# Editing a nanobody against a DUF1122 domain-containing protein

The target was a DUF1122 domain-containing protein from a Nitrospirota bacterium.

Target sequence: MKEGETLLNKILNLFKDTEVSGTVLTTKDLGPGRYIEERDLEVFVRKGNDEQHLLYLKVFNGRPPYYRPWIEVFGINPDVEFFGTFIEDTVFKKLSEALGPGESIFIEYGLDHETRSALQRGQHPEKTRLGSKLLQLGFRWFKDWYFPEGAMEGGQKLQAQK

Starting nanobody, numbered sequentially along the chain: QVQLVESGGGSVQAGGSLRLSCAASGNFSNLKQYGWFRQAPGKEREGVAALITKDGSTYYADSVKGRFTVSLDNAKNTVYLQMNSLKPEDTALYYCAATRNTIYYDPLRARAYAYWGQGTQVTVSA

Computed backbone of the complex, before any changes:
């Protein structure tokens, strides 16, 4: 058991006084060969006394000194105004604050159409709409990733590293 | 939070049929997609069937297409998997899963689902 604060707990604490909140989901059994703890988080945006589903995070707490922690942003609810809003700024600012040097986020289901299109045309990740915002928020190294041709989820994801 | 509880598993001879049920409870009203997955011993979990709640669209793995049917009973908040013409290779632990996002481009991808049941065993003997 770690005595220090995990990445998951950092994220939850950073969300507390914002427009968003997080709820830890039941850990899935991913089968043999998984050595890095994954904790999934459902993130909501507050609307008065109600909460509306916003996105999921897959939080990998790591296993220092062997594995650095990282975060995967996993699906943004299209029914919520997110991109270009204060909510987007809040979420990514807090994720940046939670991560230390050399630690990354991966955005897979969270790319807006403009960013995804730009990556597919070969634009440098840091110059895309989302990449440039992440650069302003303290991420310093960027990489786009491709799924194999023919995969149903084909397309881009973006890695941003502190 | 959302809870999913599977039932209906059991043993059957090849060529037989079973119907699995998945009852949803908790904050299930905005669930947008259900999936059925299975995992045989020593194998990766694989998608079997999926259903989009908004329009009833269904998706199936090639290995079960034509034999399995997924359906939703909104009045009971229960998703079903009708499994016909069962084969020994259908033997696995079957899971119900759900998510609040619609996954049109990969509806059978397990990592896209947020809520999972405990599983129900299906055993098909030769």
């Amino acid at each position: 058991m770690k005595e220090g604060e995990t990445l998951l707990n950092k994220i939850l604490n950073l969300f507390k006084d914002t427009e968003v909140s997080g709820t830890v989901l039941t850990t899935k059994d991913l089968g043999p060969g998984r050595y890095i703890e994954e904790r999934d988080l459902e993130v909501f945006v507050r609307k008065g006394n109600d909460e509306q589903h916003l996105l999921y995070l897959k939080v990998f707490n790591g296993r220092p000194p062997y594995y650095r922690p990282w975060i995967e942003v996993f699906g943004i609810n299209p029914d919520v105004e997110f991109f270009g809003t204060f909510i987007e700024d809040t979420v990514f600012k807090k994720l940046s604050e939670a991560l230390g040097p050399g630690e990354s986020i991966f955005i897979e289901y969270g790319l807006d159409h403009e960013t995804r299109s730009a990556l597919q045309r070969g634009q440098h990740p840091e110059k895309t709409r989302l990449g440039s915002k992440l650069l302003q928020l303290g991420f310093r190294w960027f990489k786009d990733w491709y799924f194999p041709e023919g995969a149903m989820e084909g397309g881009q994801k973006l890695q941003a590293q502190k | 939070q959302v809870q999913l509880v599977e039932s209906g598993g059991g043993s059957v001879q090849a060529g037989g049929s079973l119907r699995l049920s998945c009852a949803a409870s908790g904050n299930f009203s905005n669930l947008k997609q259900y999936g059925w997955f299975r995992q045989a011993p020593g194998k990766e979990r694989e998608g079997v069937a999926a259903l989009i709640t908004k329009d009833g669209s269904t998706y199936y793995a090639d290995s079960v297409k034509g034999r399995f049917t997924v359906s939703l009973d909104n009045a009971k908040n229960t998703v079903y998997l009708q499994m016909n013409s069962l084969k020994p290779e259908d033997t696995a632990l079957y899971y119900c899963a759900a998510t609040r996002n619609t996954i049109y481009y990969d509806p059978l991808r397990a990592r896209a689902y947020a809520y999972w049941g405990q599983g129900t065993q299906v055993t098909v003997s030769a």

All structures and effects on binding described here were computed predictions, not measurements.

## CDR3 and the target's strands

Round 1 made the edit I103V in the binder's CDR3, where the isoleucine had no stable contact with the target. The variant underperformed the starting design in silico and could not be placed reliably on the target. The contacts did not explain why one methyl group mattered, and the start remained the parent sequence.

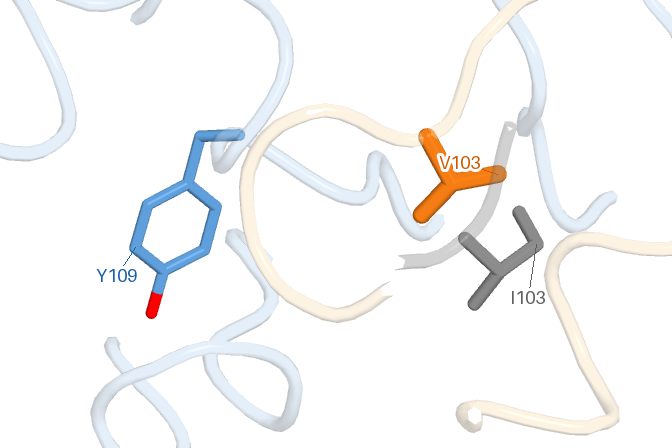
I103V near target Y109, with the old side chain in gray, the new one in orange and the target in blue. Only one of the repeated predictions is pictured each time, with dashes for its possible hydrogen bonds; the description keeps to bonds found in a majority of the models.

Round 2 combined Y105W+R111L+A112M. Binder R111 formed a salt bridge with target E72 and lay against target K58, making a backbone hydrogen bond to it despite their like charges. Y105 and A112 only grazed target Y109 and F74, respectively. Predicted affinity was far lower, and no dependable binding mode emerged. Leucine cannot form a salt bridge, which may have contributed.

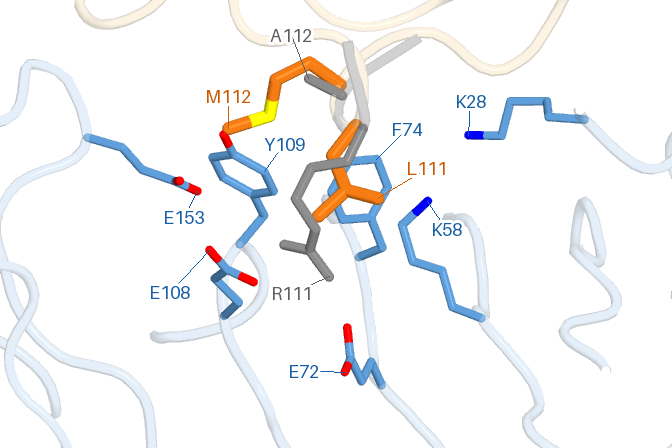
R111L and A112M laid onto the parent's pose, near target K58, E72 and F74.

Round 3 tried I52N+R100H+D106G. Neither I52, in CDR2, nor D106 had a steady partner, but R100 paired with target E42, rested on target H53 and made a backbone hydrogen bond to target Y56. A large predicted loss followed, with the binder's placement uncertain. Histidine, shorter and mostly neutral, was probably a poor partner for that glutamate, although its effect was not isolated.

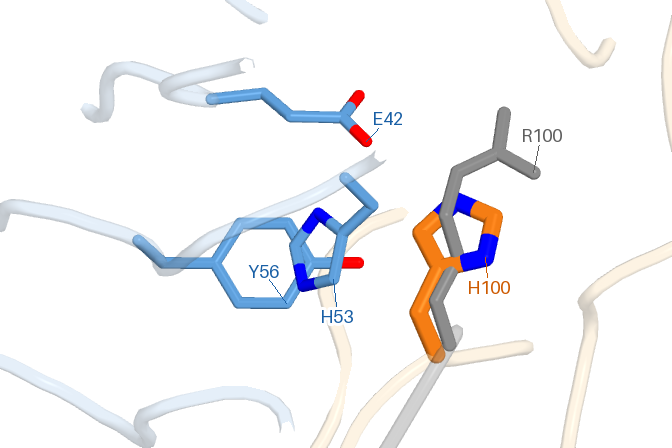
R100H laid onto the parent's pose, with target E42, H53 and Y56.

In round 4, D106K+P107I+R111Q replaced two residues without lasting contacts and the arginine that paired with target E72. The variant underperformed by a wide margin in silico and had no well-defined position on the target. Losing the arginine's charge or the proline's restraint on the loop could each have played a part.

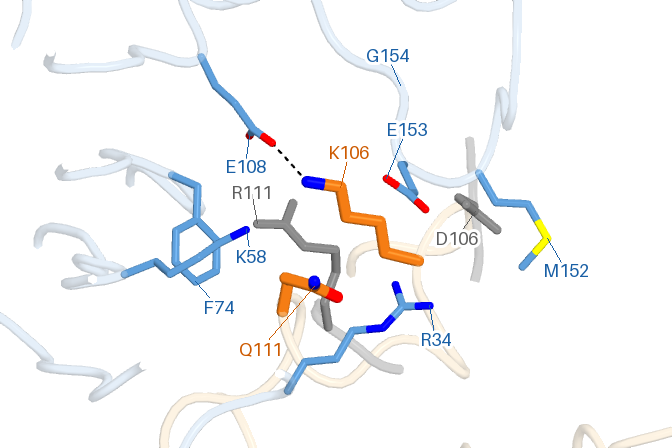
R111Q and D106K, with target R34, K58, E108 and E153.

Round 5 tested Y115Q alone. The tyrosine lay against target L25 and Y56 and hydrogen-bonded to target E42. Predicted affinity fell sharply, and the complex could no longer be modelled with confidence. Glutamine can form hydrogen bonds but has no broad ring, so this patch likely needed both the tyrosine's packing surface and its well-placed hydroxyl.

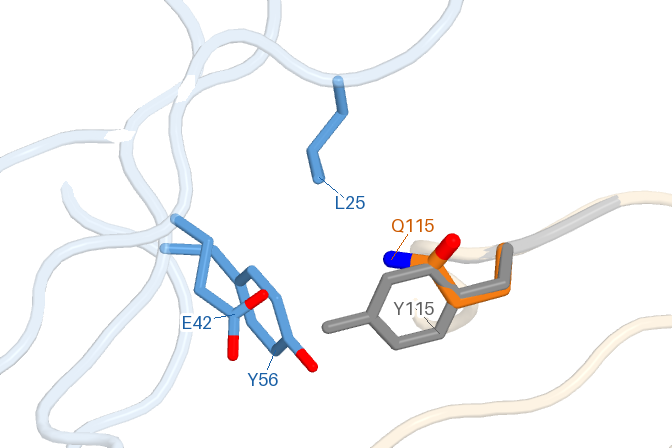
Y115Q laid onto the parent's pose, beside target L25, E42 and Y56.

Round 6 introduced Y105F+A114D+Y115M. Binder Y105 brushed target Y109, A114 sat against target Y56, and Y115 touched target L25, E42 and Y56. The result was a large predicted loss, without a reliable placement. Plausibly, aspartate was costly to bury against an aromatic ring, while methionine could not replace the tyrosine's hydrogen bond.

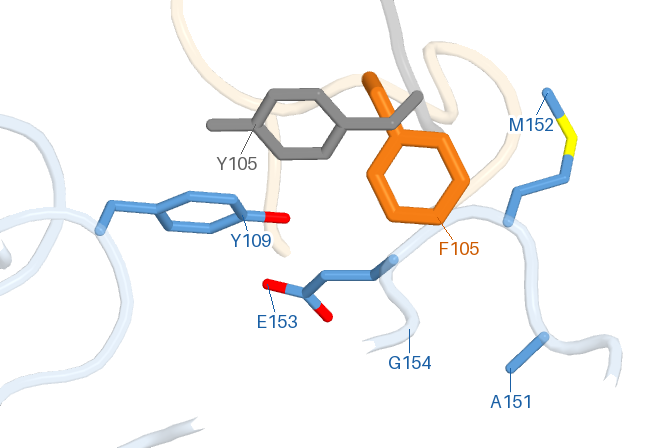
Y105F laid onto the parent's pose, near target Y109, M152 and E153.

Round 7 made Y105R+R111L+Y113F. The two tyrosines lightly touched target Y109 and K28, respectively, while R111 engaged target K58 and E72. Predicted affinity was much lower, leaving the parent sequence unchanged. The binding mode was unresolved, but an arginine elsewhere in the loop apparently did not make up for the one removed.

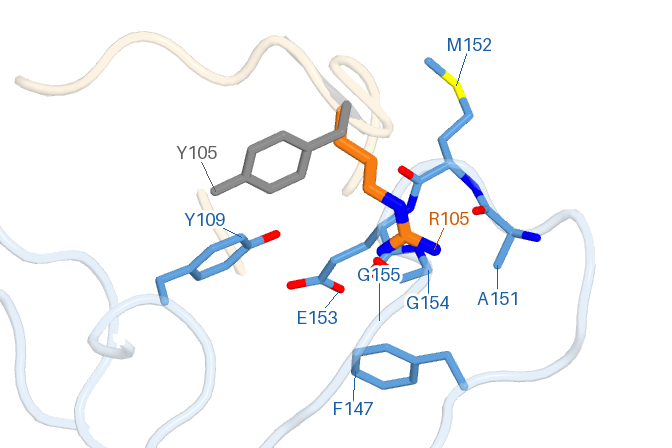
Y105R laid onto the parent's pose, near target Y109, F147 and E153.

## The ends of CDR3 around target Y56 and F74

Round 8 brought T99L+R100K+A112D. Binder T99 and A112 made glancing contact with target Y56 and F74, respectively, and R100 held the salt bridge to target E42. The variant outperformed the parent sequence in silico, and all three edits were carried forward.

K100 kept the arginine's contacts and also packed against target E42. L99 and D112 still touched their neighbors only lightly, and binder R109 stopped packing against target E153. Lysine may have fitted the glutamate more snugly while preserving the charge, but no single edit could be credited.

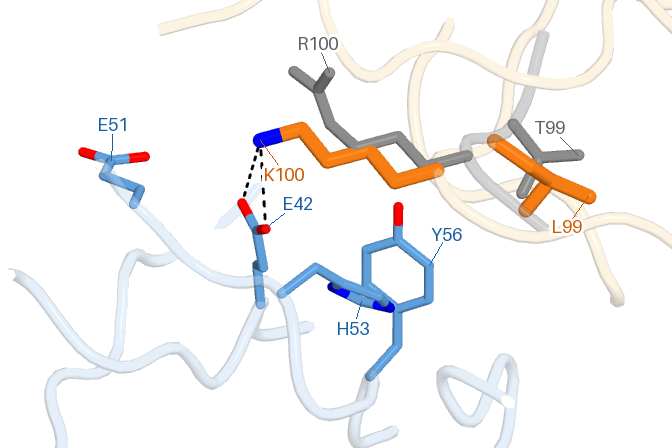
R100K and T99L, with target E42, E51, H53 and Y56.

Round 9 applied L99F+N101Q+D112T. Binder N101 rested on target G75, while L99 and D112 skimmed target Y56 and F74. The predicted loss was large, and no trustworthy complex emerged. The bigger side chains at 99 and 101 may have crowded a stretch of CDR3 that ran close to the target.

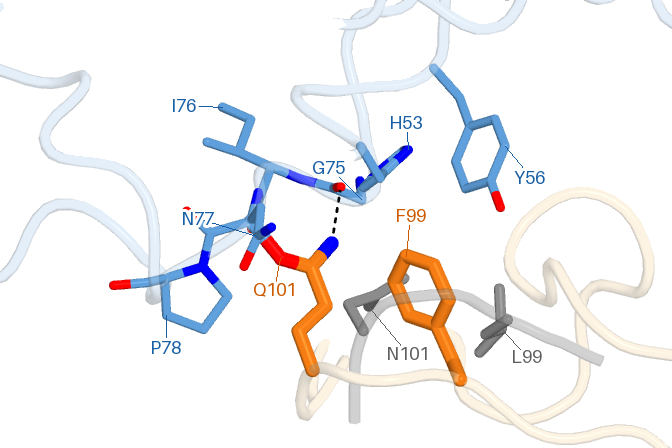
N101Q and L99F, near target H53, Y56, G75 and N77.

Round 10 tried R111Y+D112E+Y113F. In the parent sequence, R111 bridged to target E72, D112 grazed target F74, and Y113 made a backbone hydrogen bond to target K28. The variant underperformed heavily in silico, with its placement in doubt. The loss of charge at 111 was a plausible cause, though the two conservative edits could also have mattered.

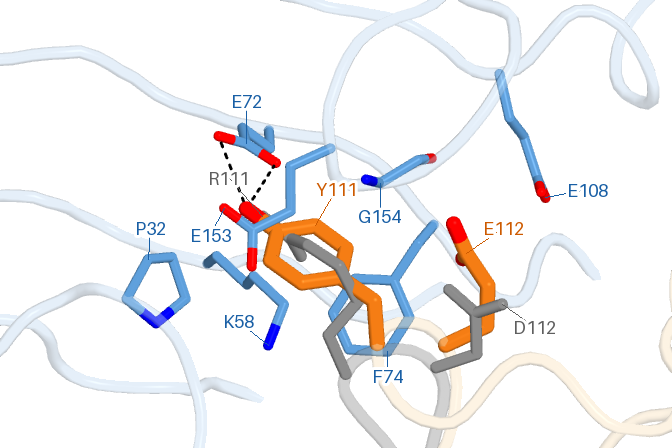
R111Y and D112E, with target K58, E72 and F74.

Round 11 made the single edit N101T, at the residue lying against target G75. Predicted affinity was higher, and T101 joined the parent sequence. The threonine rested on the same glycine, so no new contact explained the gain. Its compact, branched side chain may have fitted better or steadied the loop.

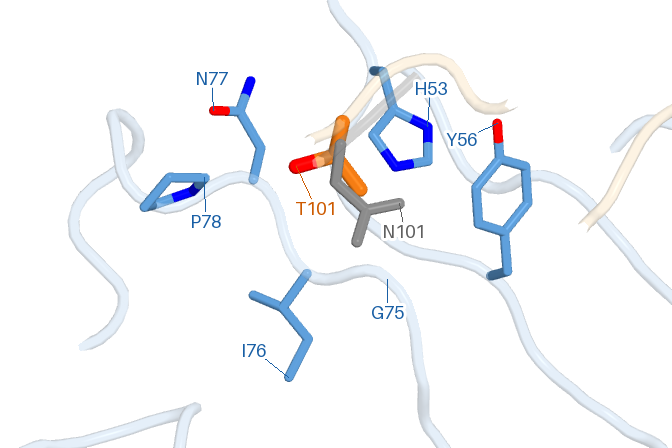
N101T beside target G75, I76, N77 and P78.

## CDR1, CDR3 and the target's flanking loops

Round 12 combined I103Y+A110W+R111Y. Binder I103 and A110 lightly touched target G75 and L30, respectively. In this parent's model, R111 still lay against target K58 but formed its salt bridges with target E38 and E153. Predicted affinity dropped steeply.

Y103 now packed against target Y109 and W110 against target L30, while Y111 kept only the backbone hydrogen bond to target K58. The added aromatic contacts apparently could not offset the lost charge pairing or the cost of their bulk.

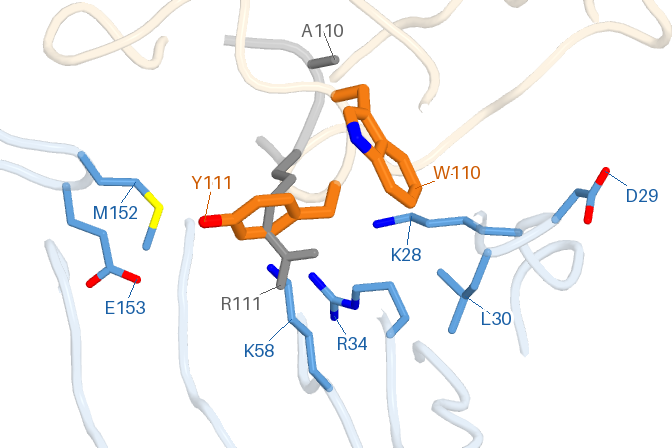
R111Y and A110W, with target L30, K58 and E153.

Round 13 introduced N30R+Y105F+A114P. Binder N30, in CDR1, hydrogen-bonded to the backbone of target E51, Y105 had no steady partner, and A114 sat on target Y56. The variant fell far below the parent sequence in silico.

R30 kept the hydrogen bond and added a salt bridge to target D50. F105 packed against target Y109, F147, G154 and G155, and P114 against target L30 and Y56. However, the binder shifted: its Y115 left target L25 for L30, and its K100 came near the like charge of target K28. The new contacts probably came at the expense of the established fit.

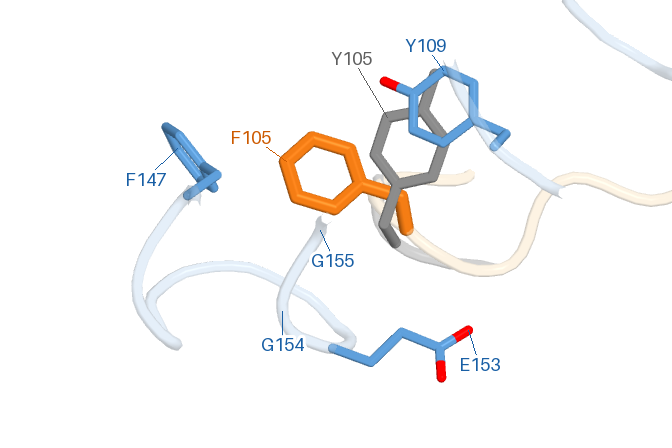
Y105F with the old binder laid onto the new pose, near target Y109, F147, G154 and G155.

Round 14 made N30R+L99I+Y105A. Binder N30 bonded to the backbone of target E51, L99 by now packed against target Y56, and Y105 had no persistent contact. This gave a predicted gain, and the variant became the parent sequence.

R30 again added the salt bridge to target D50, I99 reached both Y56 and F74 of the target, and binder W116 gained packing against target L30. A105 had no steady partner. The charge pair and broader hydrophobic contact likely helped, although neither was tested alone. N30R had now appeared in both a loss and a gain, showing how much the accompanying edits mattered.

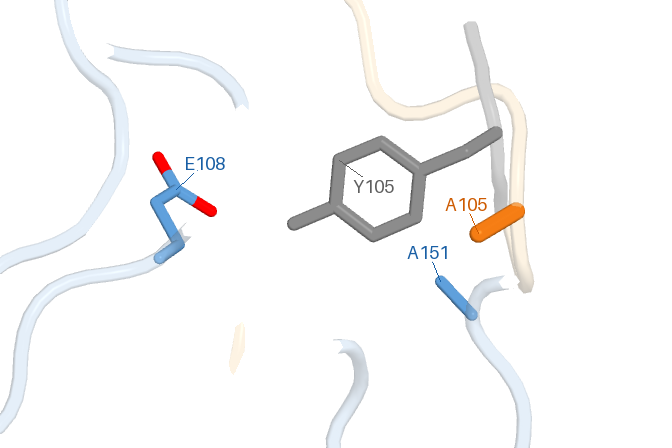
Y105A, with target E108 and A151.

Round 15 tested T101S+A105L+Y113T. Of the old residues, only T101 had a steady contact, with target G75. Predicted affinity was far lower, and the binder could not be positioned reliably. Serine lacks the threonine methyl that may have supported the fit, and the other edits could have altered the shape of CDR3.

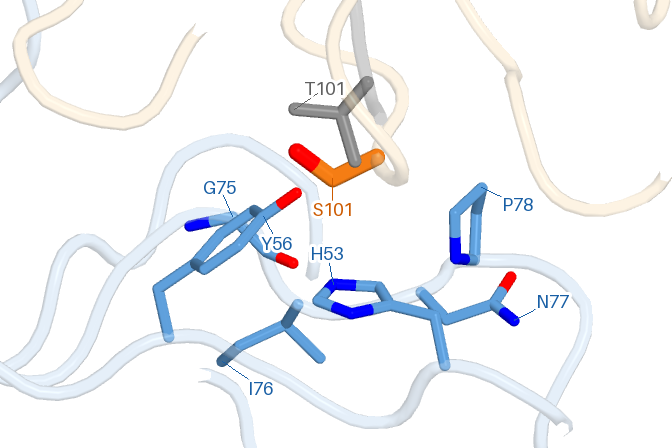
T101S, near target Y56, G75 and N77.

## Charged contacts near target D50, K58 and E72

Round 16 applied R30I+R109H+Y113Q. Binder R30 engaged target D50 and E51, R109 skimmed the target loop from M152 to G155, and Y113 had no stable partner. The variant underperformed in silico.

None of the new side chains held a contact, and binder R111 lost its salt bridge to target E72. Binder D112 gained one with target K58, and framework R45 gained a backbone hydrogen bond with target L30, but these apparently did not compensate.

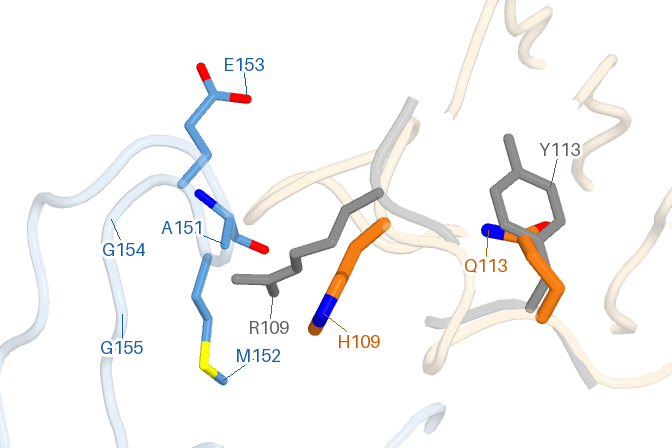
R109H and Y113Q, with the target segment from A151 to G155.

Round 17 isolated R111D. The arginine paired with target E72 and packed against target K58, while sitting close to the positive charges of both that lysine and target K157. Reversing its charge produced a predicted loss.

D111 made backbone hydrogen bonds to target K28 and K58 but no salt bridge, and binder R30 lost its bond to the backbone of target E51. Arginine's reach and packing seemed to be worth more than relief from the nearby like charges.

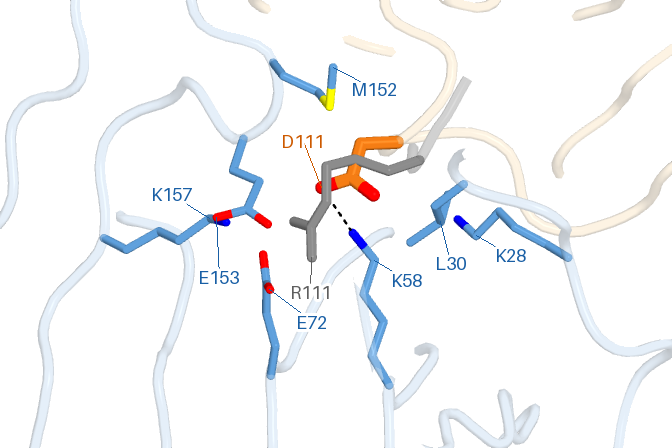
R111D, with target K28, K58, E72 and K157.

Round 18 tried R30L+R109K+R111K. Binder R30 bonded to target D50 and E51, R109 brushed the loop around target E153, and R111 engaged target K58 and E72. Predicted affinity was lower.

Binder L30 and K109 found no steady partners. K111 kept the backbone bond to target K58 but no longer packed against it, and paired with target E108 instead of E72. Charge alone may not have sufficed at 111, although the lost CDR1 contacts could equally explain the result.

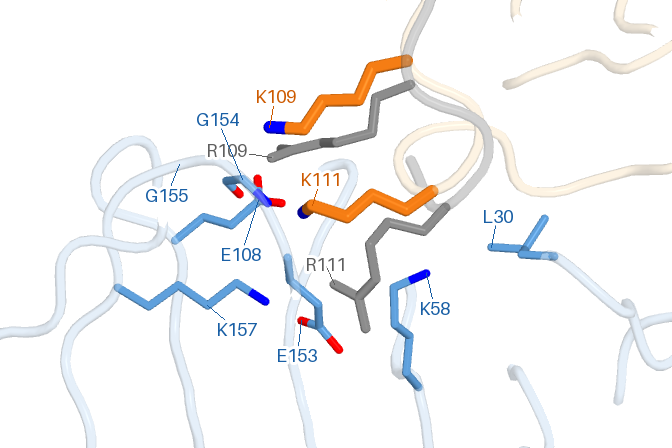
R111K and R109K, with target K58, E108, E153 and K157.

## The whole interface

The best design came from round 14 and far outperformed the start in silico. It carried N30R+T99I+R100K+N101T+Y105A+A112D, and its interface was modelled with confidence.

Final sequence: QVQLVESGGGSVQAGGSLRLSCAASGNFSRLKQYGWFRQAPGKEREGVAALITKDGSTYYADSVKGRFTVSLDNAKNTVYLQMNSLKPEDTALYYCAAIKTTIYADPLRARDYAYWGQGTQVTVSA

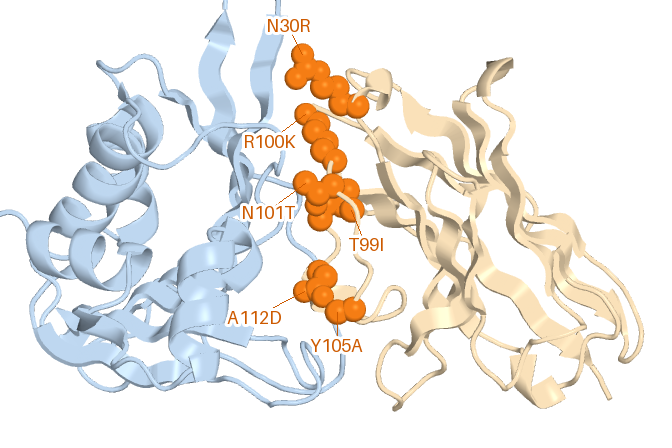
The final complex, with the target in pale blue, the binder in pale orange and side chains that differ from the start as orange spheres.

The predictions favored hydrophobic packing around target Y56: isoleucine at binder position 99, which also reached target F74, a small alanine at 114, and tyrosine at 115, which covered target L25 and hydrogen-bonded to target E42 and Y56. A compact threonine at 101 suited target G75, while framework R45 and W116 rested on target L30.

They also favored positive side chains facing the target's acids: arginine at 30 for D50, lysine at 100 for E42, and arginine at 111 for E72. Single edits supported binder T101, I103, R111 and Y115, whereas the other preferences came from contacts and combined edits.

The changes to avoid, by these predictions, were replacing binder R111 or Y115, removing the positive charge at 30 or 100, and adding bulk at 103, 105 or 110 merely to gain contacts. Even CDR3 residues without a steady partner were not always safe to trim.